# Reading an antibody interface with UPF0102 protein Tph_c10340

The target is UPF0102 protein Tph_c10340, from the Terrabacteria group: MGSARSVGLRGEELALSFLSRLGYHLLEKNYRCRLGEIDLIMKDGQNLVFIEVKTRRSDSYGAPQEAVGPLKQAKIRKLARYYLMTKGIREQQVRFDVVAIRFGGGKYHIEHLKGVF

The starting antibody Fv, with each chain numbered sequentially, is: VH: EVQLVQSGAEVKKPGASVKVSCKASGYISADDPAHWVRQAPGQGLEWIGGIIPGNGYTIYRRKFQGRVTMTADTSTSTVYMELSSLRSEDTAVYYCARMDGFAAAYWGQGTLVTVSS VL: DVQVTQSPSSLSASVGDRVTITCRSSQSTDFLLDFSVLSWYLHKPGKAPQLLIYEDTNRASGVPDRFSGSGSGTDFTLTISSLQPEDFATYYCMQIRHLLATFGQGTKVEIK

The predicted pose of the binder on its target:
């Protein structure tokens, strides 16, 4: 297993591939600004979707997914507002998703939590 | 550090146009909004409009709609405001400002525009 | 169509006084992500405006701790806990929604 950064990058690519197969369209990968970062920004139909990708090396099956804490949720909402402002986007339906990826045994498991905050 | 330098004072006759420039020293992201604000003698601060340099998106205060044009040259880190059909009540100090997040953190030194016959 | 009403328009105070300035925004439904993001500025003649408070309550870098911002939603307050000689100026609130900015009319703080 590579560094934490390497595991995160692999997780983000898996999440992107997974969501793309579901018909989501990529707008931004690793969006960065002075306020922080968003892992993926994609379109799902009329929804602009802000996506947090969580990766864990699981040593067992069934380990609970960690929820995105209140501080991180607030940060992601703030980044979403900033993104809309900088793109000149008005009257846009938005959604906040988590994609949780668990690695183990040479395999991975993806759980997609739609609209969880 | 971002510093904003505006073009020099202007004297204009009624009916003329004025174009004020605002150059950022250092890097200005094409995504970061710029705003124009004025203060006429004895008056408060008045927002004129804003621009997102990278995509050219603008929004103007309704009272200036049709008389103001904001543009940007990202290659020179410069934003411009042109106000046409000048009247004596357009005499004011014109400021450019640069957003840091959701607040105008950086301000130019101001440009006095005097409209007189 | 956002309106921002600032109160009072002026006040007289002495050094050491506690000063409170209020700002009330009208409600707007122009954007799906509804929020009030309000900032406070100090403005002296011949100088550019200076940011004091951003995102409702956060003090900008280098701003003395006697300045505080409070409030949420539509009602916001700037407080100067102990007025100093350099604080005599005009104060403005500014609301941002998307790219749209709206200033209050200003509060002139004068020495008594």
């Amino acid at each position: 297993m590579g560094s934490a950064r390497s595991v995160g990058l692999r997780g983000e690519e898996l999440a992107l591939s997974f969501l793309s197969r579901l018909g989501y369209h990529l707008l931004e990968k690793n969006y960065r600004c002075r306020l922080g970062e968003i892992d993926l920004i994609m379109k799902d139909g009329q929804n602009l979707v802000f996506i947090e990708v969580k990766t864990r090396r699981s040593d067992s099956y069934g380990a609970p997914q960690e929820a995105v804490g209140p501080l991180k949720q607030a940060k992601i909402r703030k980044l979403a507002r900033y993104y809309l402002m900088t793109k000149g986007i008005r009257e846009q339906q938005v959604r906040f998703d988590v994609v949780a990826i668990r690695f183990g045994g040479g395999k991975y498991h993806i759980e997609h939590l739609k609209g969880v905050f | 550090e971002v510093q904003l330098v505006q073009s020099g004072a202007e004297v204009k006759k009624p009916g003329a146009s004025v174009k004020v420039s605002c150059k950022a020293s250092g890097y200005i992201s094409a995504d970061d909004p710029a705003h124009w604000v004025r203060q006429a003698p004895g008056q408060g601060l008045e927002w004129i409009g804003g621009i997102i340099p990278g995509n050219g998106y603008t929004i103007y205060r309704r009272k200036f709609q049709g008389r103001v044009t904001m543009t940007a040259d990202t290659s020179t880190s410069t934003v411009y405001m042109e106000l046409s059909s000048l009247r004596s009540e357009d005499t004011a100090v014109y400021y450019c400002a640069r957003m840091d997040g959701f607040a105008a953190a950086y301000w130019g030194q101001g440009t006095l525009v005097t409209v007189s016959s | 169509d956002v309106q921002v009403t600032q109160s009072p328009s002026s006040l007289s105070a002495s050094v050491g006084d506690r000063v409170t300035i209020t700002c009330r925004s009208s409600q707007s439904t122009d954007f799906l992500l509804d929020f009030s993001v309000l900032s406070w500025y100090l403005h002296k003649p011949g100088k550019a405006p200076q940011l004091l408070i951003y995102e409702d309550t956060n003090r900008a870098s280098g701003v003395p701790d006697r300045f505080s911002g409070s409030g949420s939603g539509t009602d916001f307050t700037l407080t100067i806990s102990s007025l100093q000689p350099e604080d005599f100026a005009t104060y403005y609130c500014m609301q941002i929604r998307h790219l749209l900015a709206t200033f209050g009319q200003g509060t002139k703080v004068e020495i008594k």

Every structure and effect described here is computed, and none rests on a binding measurement.

## CDR-L1 and CDR-H3 around target R81

In trial 1, VL F31->I is predicted to leave the binder about as potent as the starting design. The phenylalanine in CDR-L1 rests against target R90, whereas isoleucine finds no lasting partner, so that contact appears dispensable. The starting design remains the parent sequence, the best design so far and the basis of the next trial.

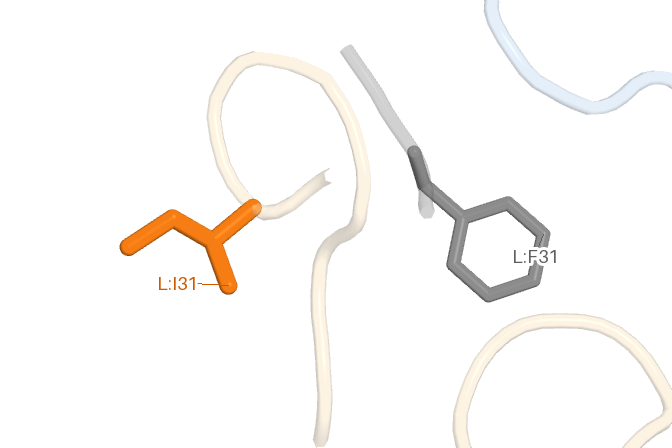
VL F31->I, with the old binder laid onto the new pose, has its old side chain in gray and its new one in orange; target residues, blue in close-ups, are too distant to draw. Only one of the repeated predictions is pictured each time, with dashes for its possible hydrogen bonds; a bond that most other predictions lack is treated as absent in the text.

The trial 2 variant, with VH I59->Y, VH R98->S and VL F35->R, is predicted to fall far short of the parent sequence. Beforehand, VH I59 grazes target R90, VH R98 has no stable target contact, and VL F35 lies against target R81. The variant cannot be placed reliably. An arginine beside target R81 could be repelled, but any of the three substitutions may be responsible, and none is kept.

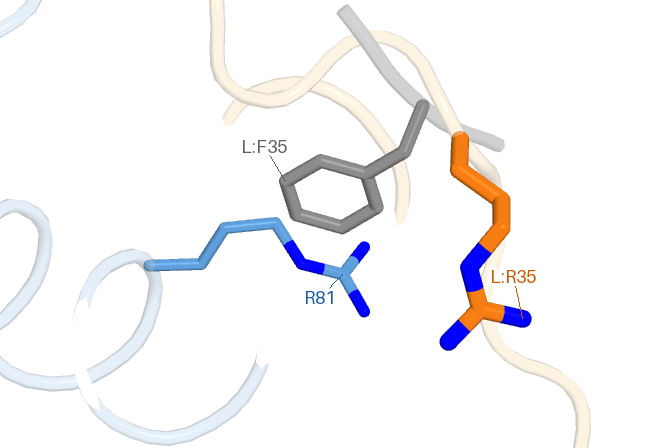
VL F35->R is shown with target R81.

In trial 3, VL F31->S boosts predicted affinity. Serine gives up the contact with target R90 and only brushes R81, but its neighbours change partners. VL D30 gains a salt bridge to target R81, while VL L32 leaves target Q92 for R81 and V94. A small polar residue may let the loop settle in a way that phenylalanine and isoleucine do not. This variant becomes the parent sequence.

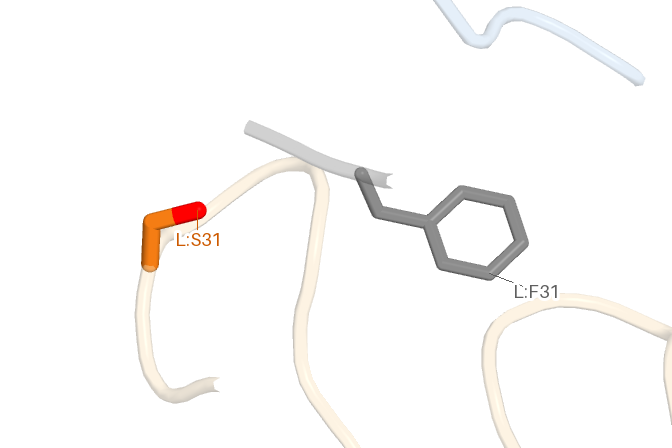
VL F31->S is shown with the old binder laid onto the new pose and no target residue near enough to draw.

Trial 4 combines VH D31->Q, VH G101->I, VH Y106->E and VL L32->E, which greatly worsen modelled binding. VH Q31 trades packing on target T86 for glancing contacts, VH I101 gains packing on target R34 and L35, and VH E106 loses a faint contact with target R34. VL E32 abandons target R81, L84, V94 and F96, and the VL D30 salt bridge also disappears. A carboxylate should suit that largely hydrophobic patch poorly, although its effect is not isolated. The set is dropped.

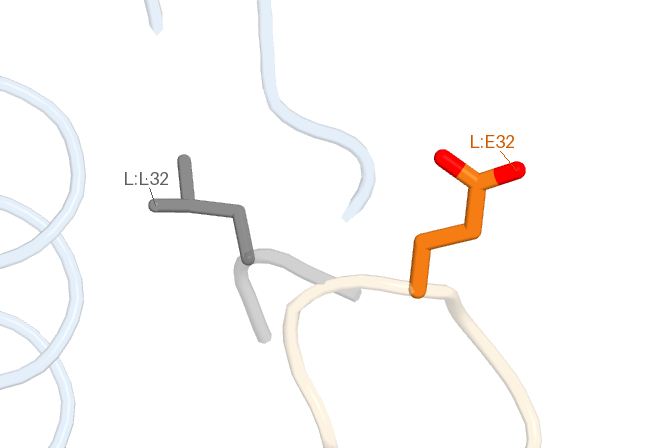
VL L32->E is shown with the old binder laid onto the new pose and no target residue within drawing range.

The prediction for trial 5, VH F102->V, is a large loss of binding. This CDR-H3 ring lies against K78, R81, Y82 and M85 on a target helix, and with valine no dependable pose emerges. Because the substitution comes alone, the loss belongs to this position: valine is probably too short to span the same surface. Phenylalanine stays.

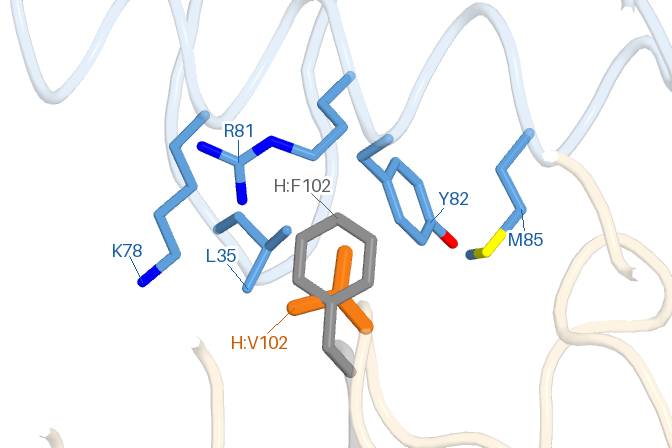
VH F102->V is shown with target L35, K78, R81, Y82 and M85.

With VL F35->D in trial 6, predicted binding holds steady. Aspartate keeps the packing against target R81 and adds a salt bridge to it, but VL D30 loses its own. One charge pair may simply replace another. New contacts from VL L32 to target A80 and from VL H98 to the backbone of target L84 bring no net gain, and the parent sequence stands.

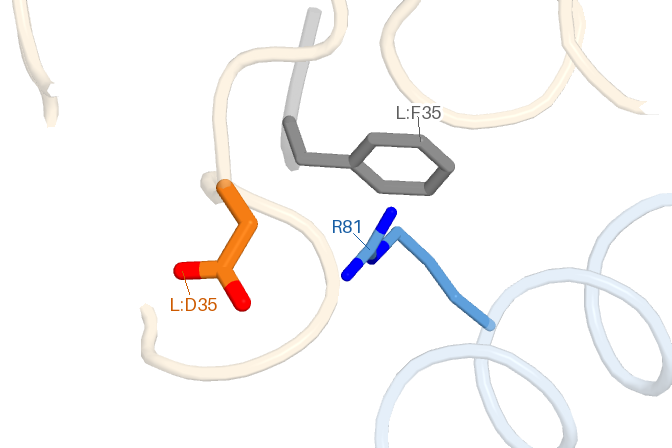
VL F35->D is shown with target R81.

## The loops around target M85 and T86

In trial 7, VH D31->Y, VH Y57->R, VL L33->I and VL F35->T are expected to make the binder far less potent. In the parent sequence, VH D31 meets target T86, VH Y57 covers target G88, VL L33 touches target L84, E91 and Q92, and VL F35 meets target R81. The variant has no trustworthy pose, so contacts cannot show which change matters. All four are discarded.

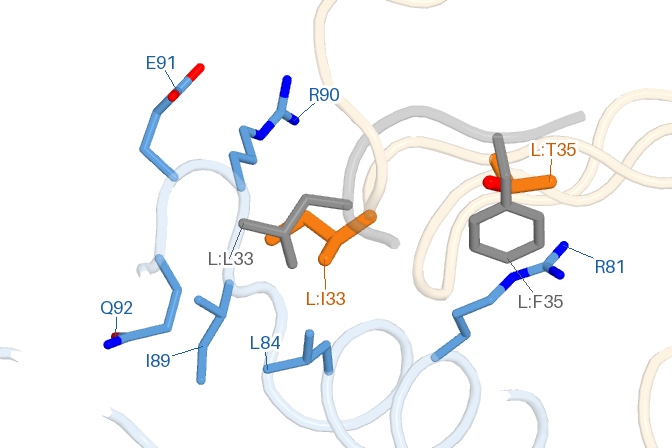
VL L33->I and VL F35->T are shown with target R81, L84, I89, R90, E91 and Q92.

The trial 8 variant, with VH I52->V, VH M99->Q and VL S31->D, outperforms the parent sequence in predicted binding. VH V52 in CDR-H2 still rests on target T86. VH Q99 loses a backbone hydrogen bond to target R34 and skims Y82 and M85, while VL D31 grazes target R81 as serine does. These contacts do not explain the gain. All three substitutions carry forward.

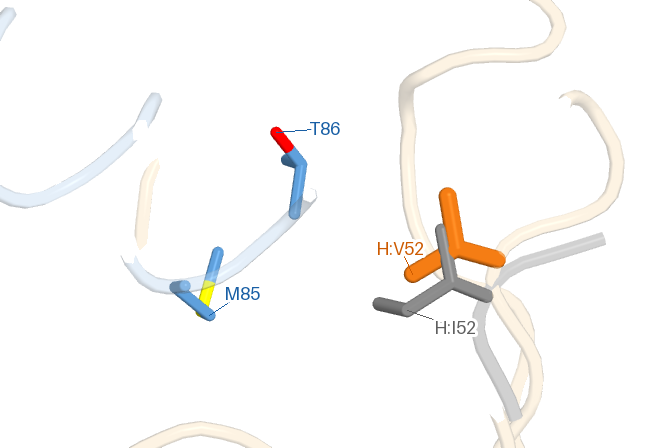
VH I52->V is shown with target M85 and T86.

In trial 9, the reversal VL D31->S leaves computed affinity about the same. Either residue only brushes target R81. Elsewhere, VL D30 loses a backbone hydrogen bond to that arginine, VL L32 stops packing on it, and VH P33 moves from target M85 to T86. The preceding gain therefore probably owes more to one or both VH substitutions. The parent sequence keeps VL D31.

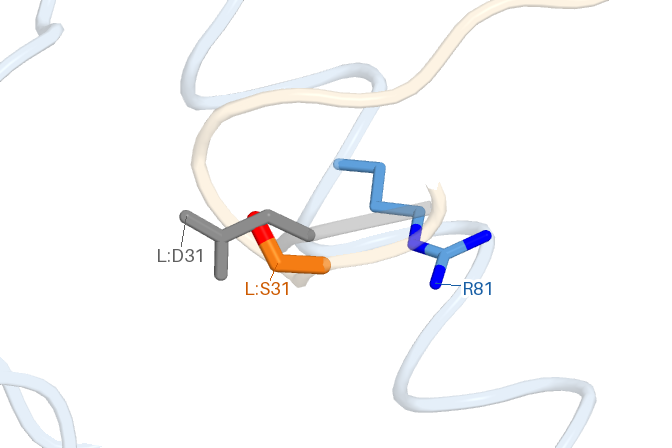
VL D31->S is shown with target R81.

Consider trial 10, where VH Q99->M, VL L32->F, VL I96->L and VL L99->V together improve predicted binding. VL F32 keeps leucine's contacts with target R81, V94 and F96, adds R77, A80 and L84, and makes a backbone hydrogen bond to R81. The larger ring plausibly fills more of the space between helix and strand.

In CDR-L3, VL L96 and VL V99 both settle against target M85, where their predecessors make little or no contact. The restored VH M99 has no steady partner, and VL D30 loses its bonds to target R81. Broader hydrophobic packing may outweigh those polar losses, though no single substitution can claim the credit. All four enter the parent sequence.

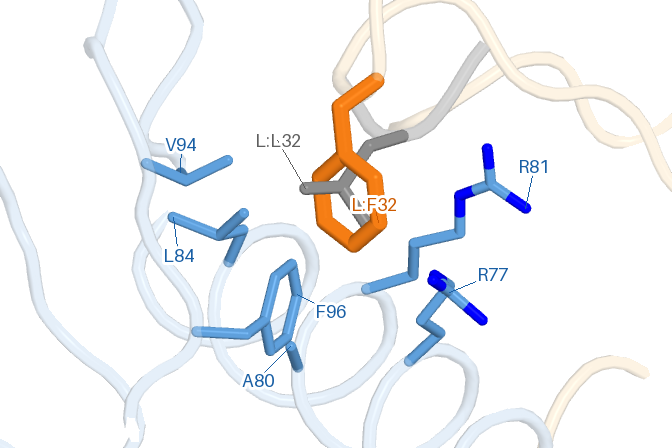
VL L32->F is shown with target R77, A80, R81, L84, V94 and F96.

## The target's R34 loop and helix-strand patch

For trial 11, VH D100->Y, the prediction is essentially no change in binding. Aspartate both packs against target R34 and forms a salt bridge with it, while tyrosine keeps only the packing. Either the charge pair contributes little or the ring compensates for it. The parent sequence retains aspartate.

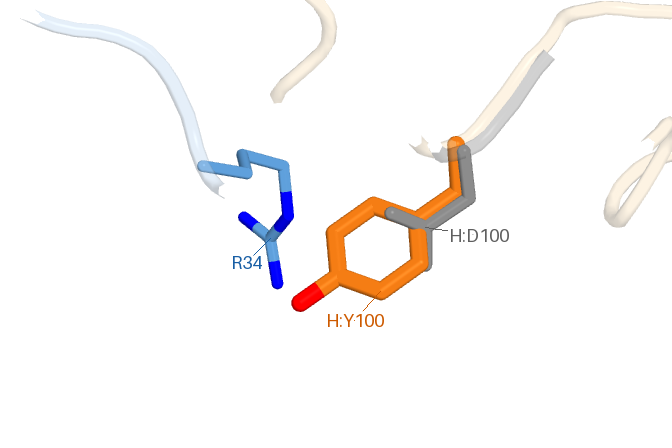
VH D100->Y is shown with target R34.

With VH V52->T, VH N55->I, VL F32->R and VL L33->V in trial 12, modelled binding weakens sharply. VH T52 stays against target T86 and takes over the hydrogen bond that VH N55 makes to its backbone, while VH I55 meets target K87. Neither VL R32 nor VL V33 holds any steady target contact. Losing both hydrophobic CDR-L1 contacts is the likeliest cause, and the set is rejected.

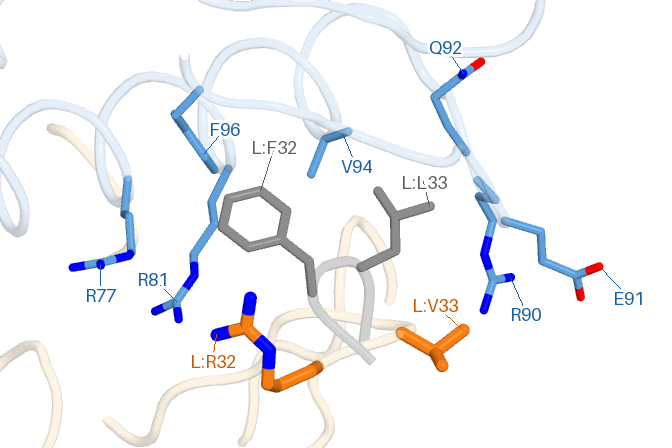
VL F32->R and VL L33->V are shown with target R77, R81, R90, E91, Q92, V94 and F96.

In trial 13, VH D100->E, VL L33->I and VL V99->L are predicted to leave potency roughly unchanged. VH E100 touches target R34 without a salt bridge, again suggesting that the bridge is optional. VL I33 keeps target L84 and Q92 and exchanges E91 for R90, and VL L99 still meets target M85. That methionine gains VH M99 as a partner but loses VL L96, so the changes may offset one another. The parent sequence stands.

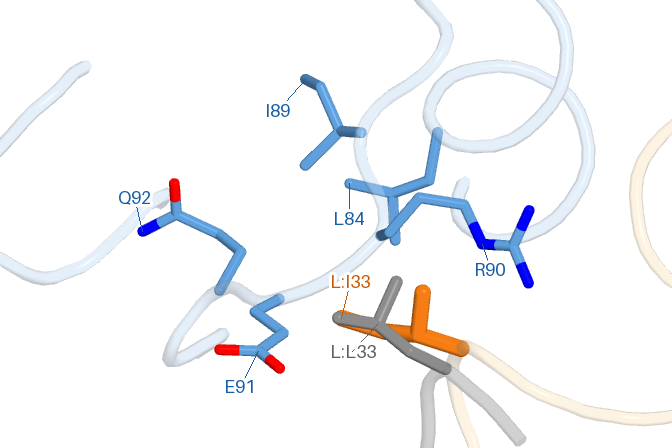
VL L33->I is shown with target L84, I89, R90, E91 and Q92.

The trial 14 variant, with VH A103->K, VL L33->I and VL D34->G, greatly underperforms the parent sequence in computed binding. Neither VH 103 nor VL 34 steadily contacts the target before or after, yet the pose shifts. VL I33 now meets target R81 and V94, and VL F32 loses target R77 and A80. Since trial 13 tolerates the same isoleucine, suspicion falls on the bulky lysine, the flexible glycine or the combination. None is kept.

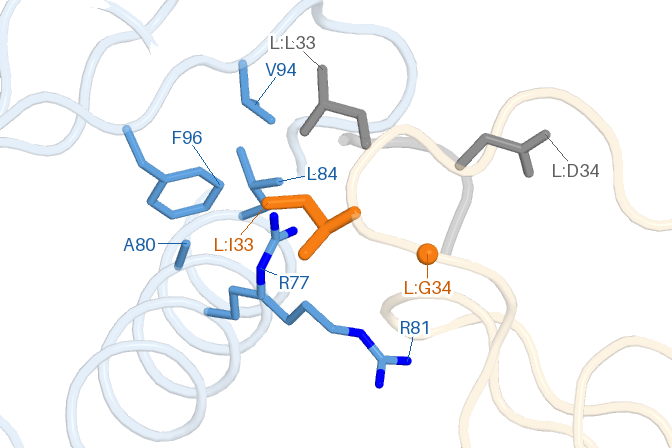
VL L33->I and VL D34->G are shown with target R77, A80, R81, L84, V94 and F96, with the old binder laid onto the new pose.

In trial 15, VH Y27->F has little effect on predicted affinity. This CDR-H1 tyrosine only grazes target R34, and phenylalanine makes no lasting contact, so the hydroxyl seems to contribute little. The parent sequence is unchanged.

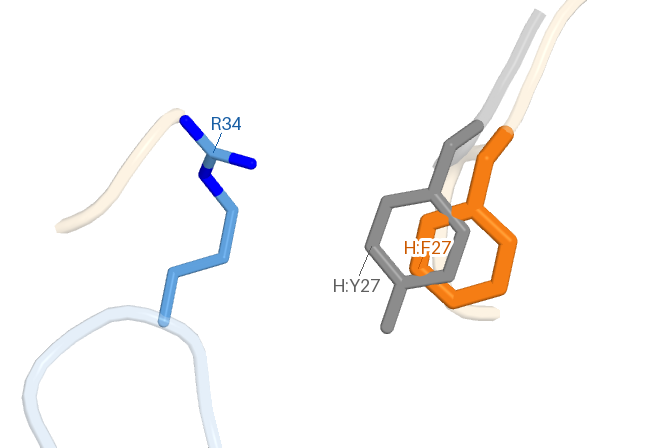
VH Y27->F is shown with target R34.

Trial 16 brings VH Y57->F, VH A104->L, VL F32->I and VL R97->Y, which worsen modelled binding. VH F57 still covers target G88, VH 104 remains without a target partner, and VL Y97 picks up a faint contact with target R90. VL I32 retains only target R81 and V94 from the ring's broad footprint and loses the backbone hydrogen bond. That shrinkage is a plausible cause, and the set is dropped.

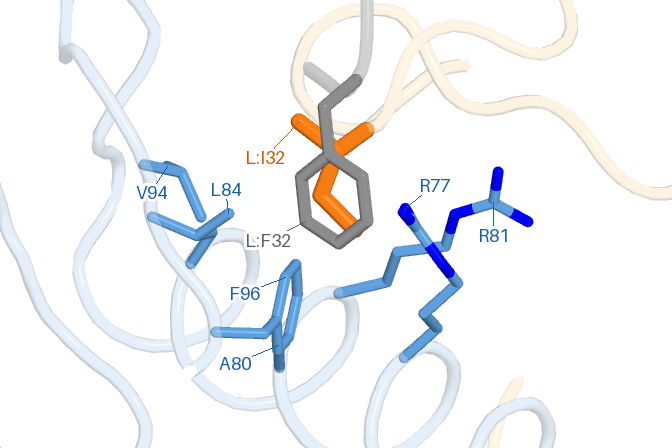
VL F32->I is shown with target R77, A80, R81, L84, V94 and F96.

The prediction for trial 17, with VH D32->Y, VH Y57->I and VL F32->W, is a large loss of binding. VH Y32 replaces a hydrogen bond to target Y82 with packing, and VH I57 meets target K87 instead of G88. VL H98 also loses its hold on target L84 and the I89 backbone. VL W32 preserves all of phenylalanine's contacts except target R77, so the VH substitutions may matter more. The parent sequence stands.

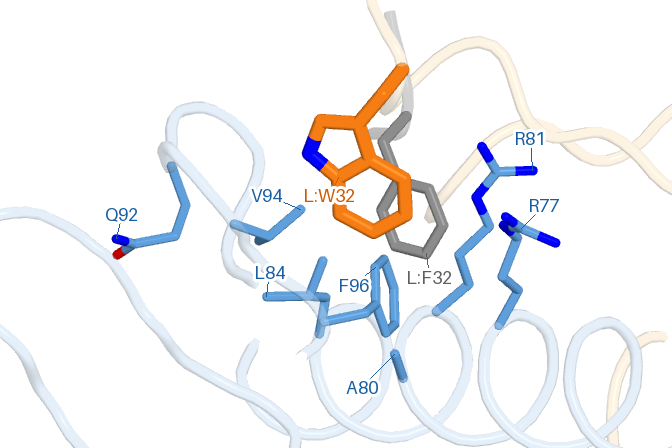
VL F32->W is shown with target R77, A80, R81, L84, Q92, V94 and F96.

## The interface as a whole

The best design comes from trial 10 and is predicted to bind far better than the start, with a confidently modelled interface. Its net substitutions are VH I52->V, VL F31->D, VL L32->F, VL I96->L and VL L99->V.

Its sequence is: VH: EVQLVQSGAEVKKPGASVKVSCKASGYISADDPAHWVRQAPGQGLEWIGGIVPGNGYTIYRRKFQGRVTMTADTSTSTVYMELSSLRSEDTAVYYCARMDGFAAAYWGQGTLVTVSS VL: DVQVTQSPSSLSASVGDRVTITCRSSQSTDDFLDFSVLSWYLHKPGKAPQLLIYEDTNRASGVPDRFSGSGSGTDFTLTISSLQPEDFATYYCMQLRHVLATFGQGTKVEIK

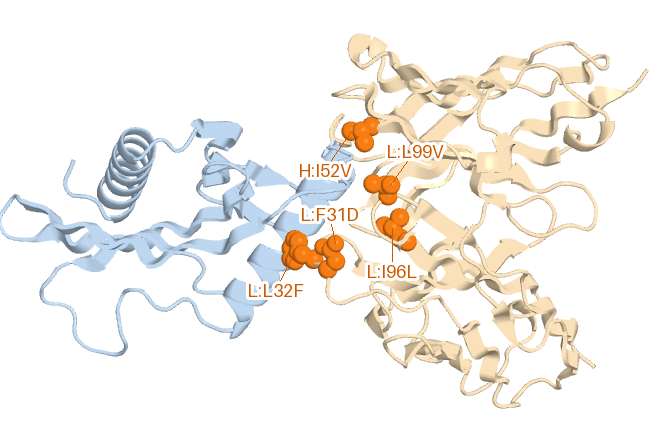
The final complex shows the target in pale blue, the binder in pale orange and side chains that differ from the start as orange spheres.

The predictions favor broad hydrophobic coverage of the target helix around R81 and M85. A large ring at VH 102 has the most direct support. Grouped substitutions also point to phenylalanine at VL 32, reaching target V94 and F96, and to aliphatic residues at VL 33 against target L84 and at VL 96 and VL 99 against target M85.

Around this core, the favored design places VH V52 on target T86 and the VH Y57 ring on target G88. It keeps hydrogen bonds from VH D32 to target Y82, and from VH N55 and VL H98 to the target backbone, along with a salt bridge from VL E55 to target K78. None of these is tested alone.

VL 31 does best with a small polar residue, while VL 35 accepts phenylalanine or aspartate and VH 100 does not appear to need its salt bridge. The predictions argue against shrinking VH F102 and, less directly, against charge at VL 32 or changes that displace CDR-L1 from its hydrophobic patch.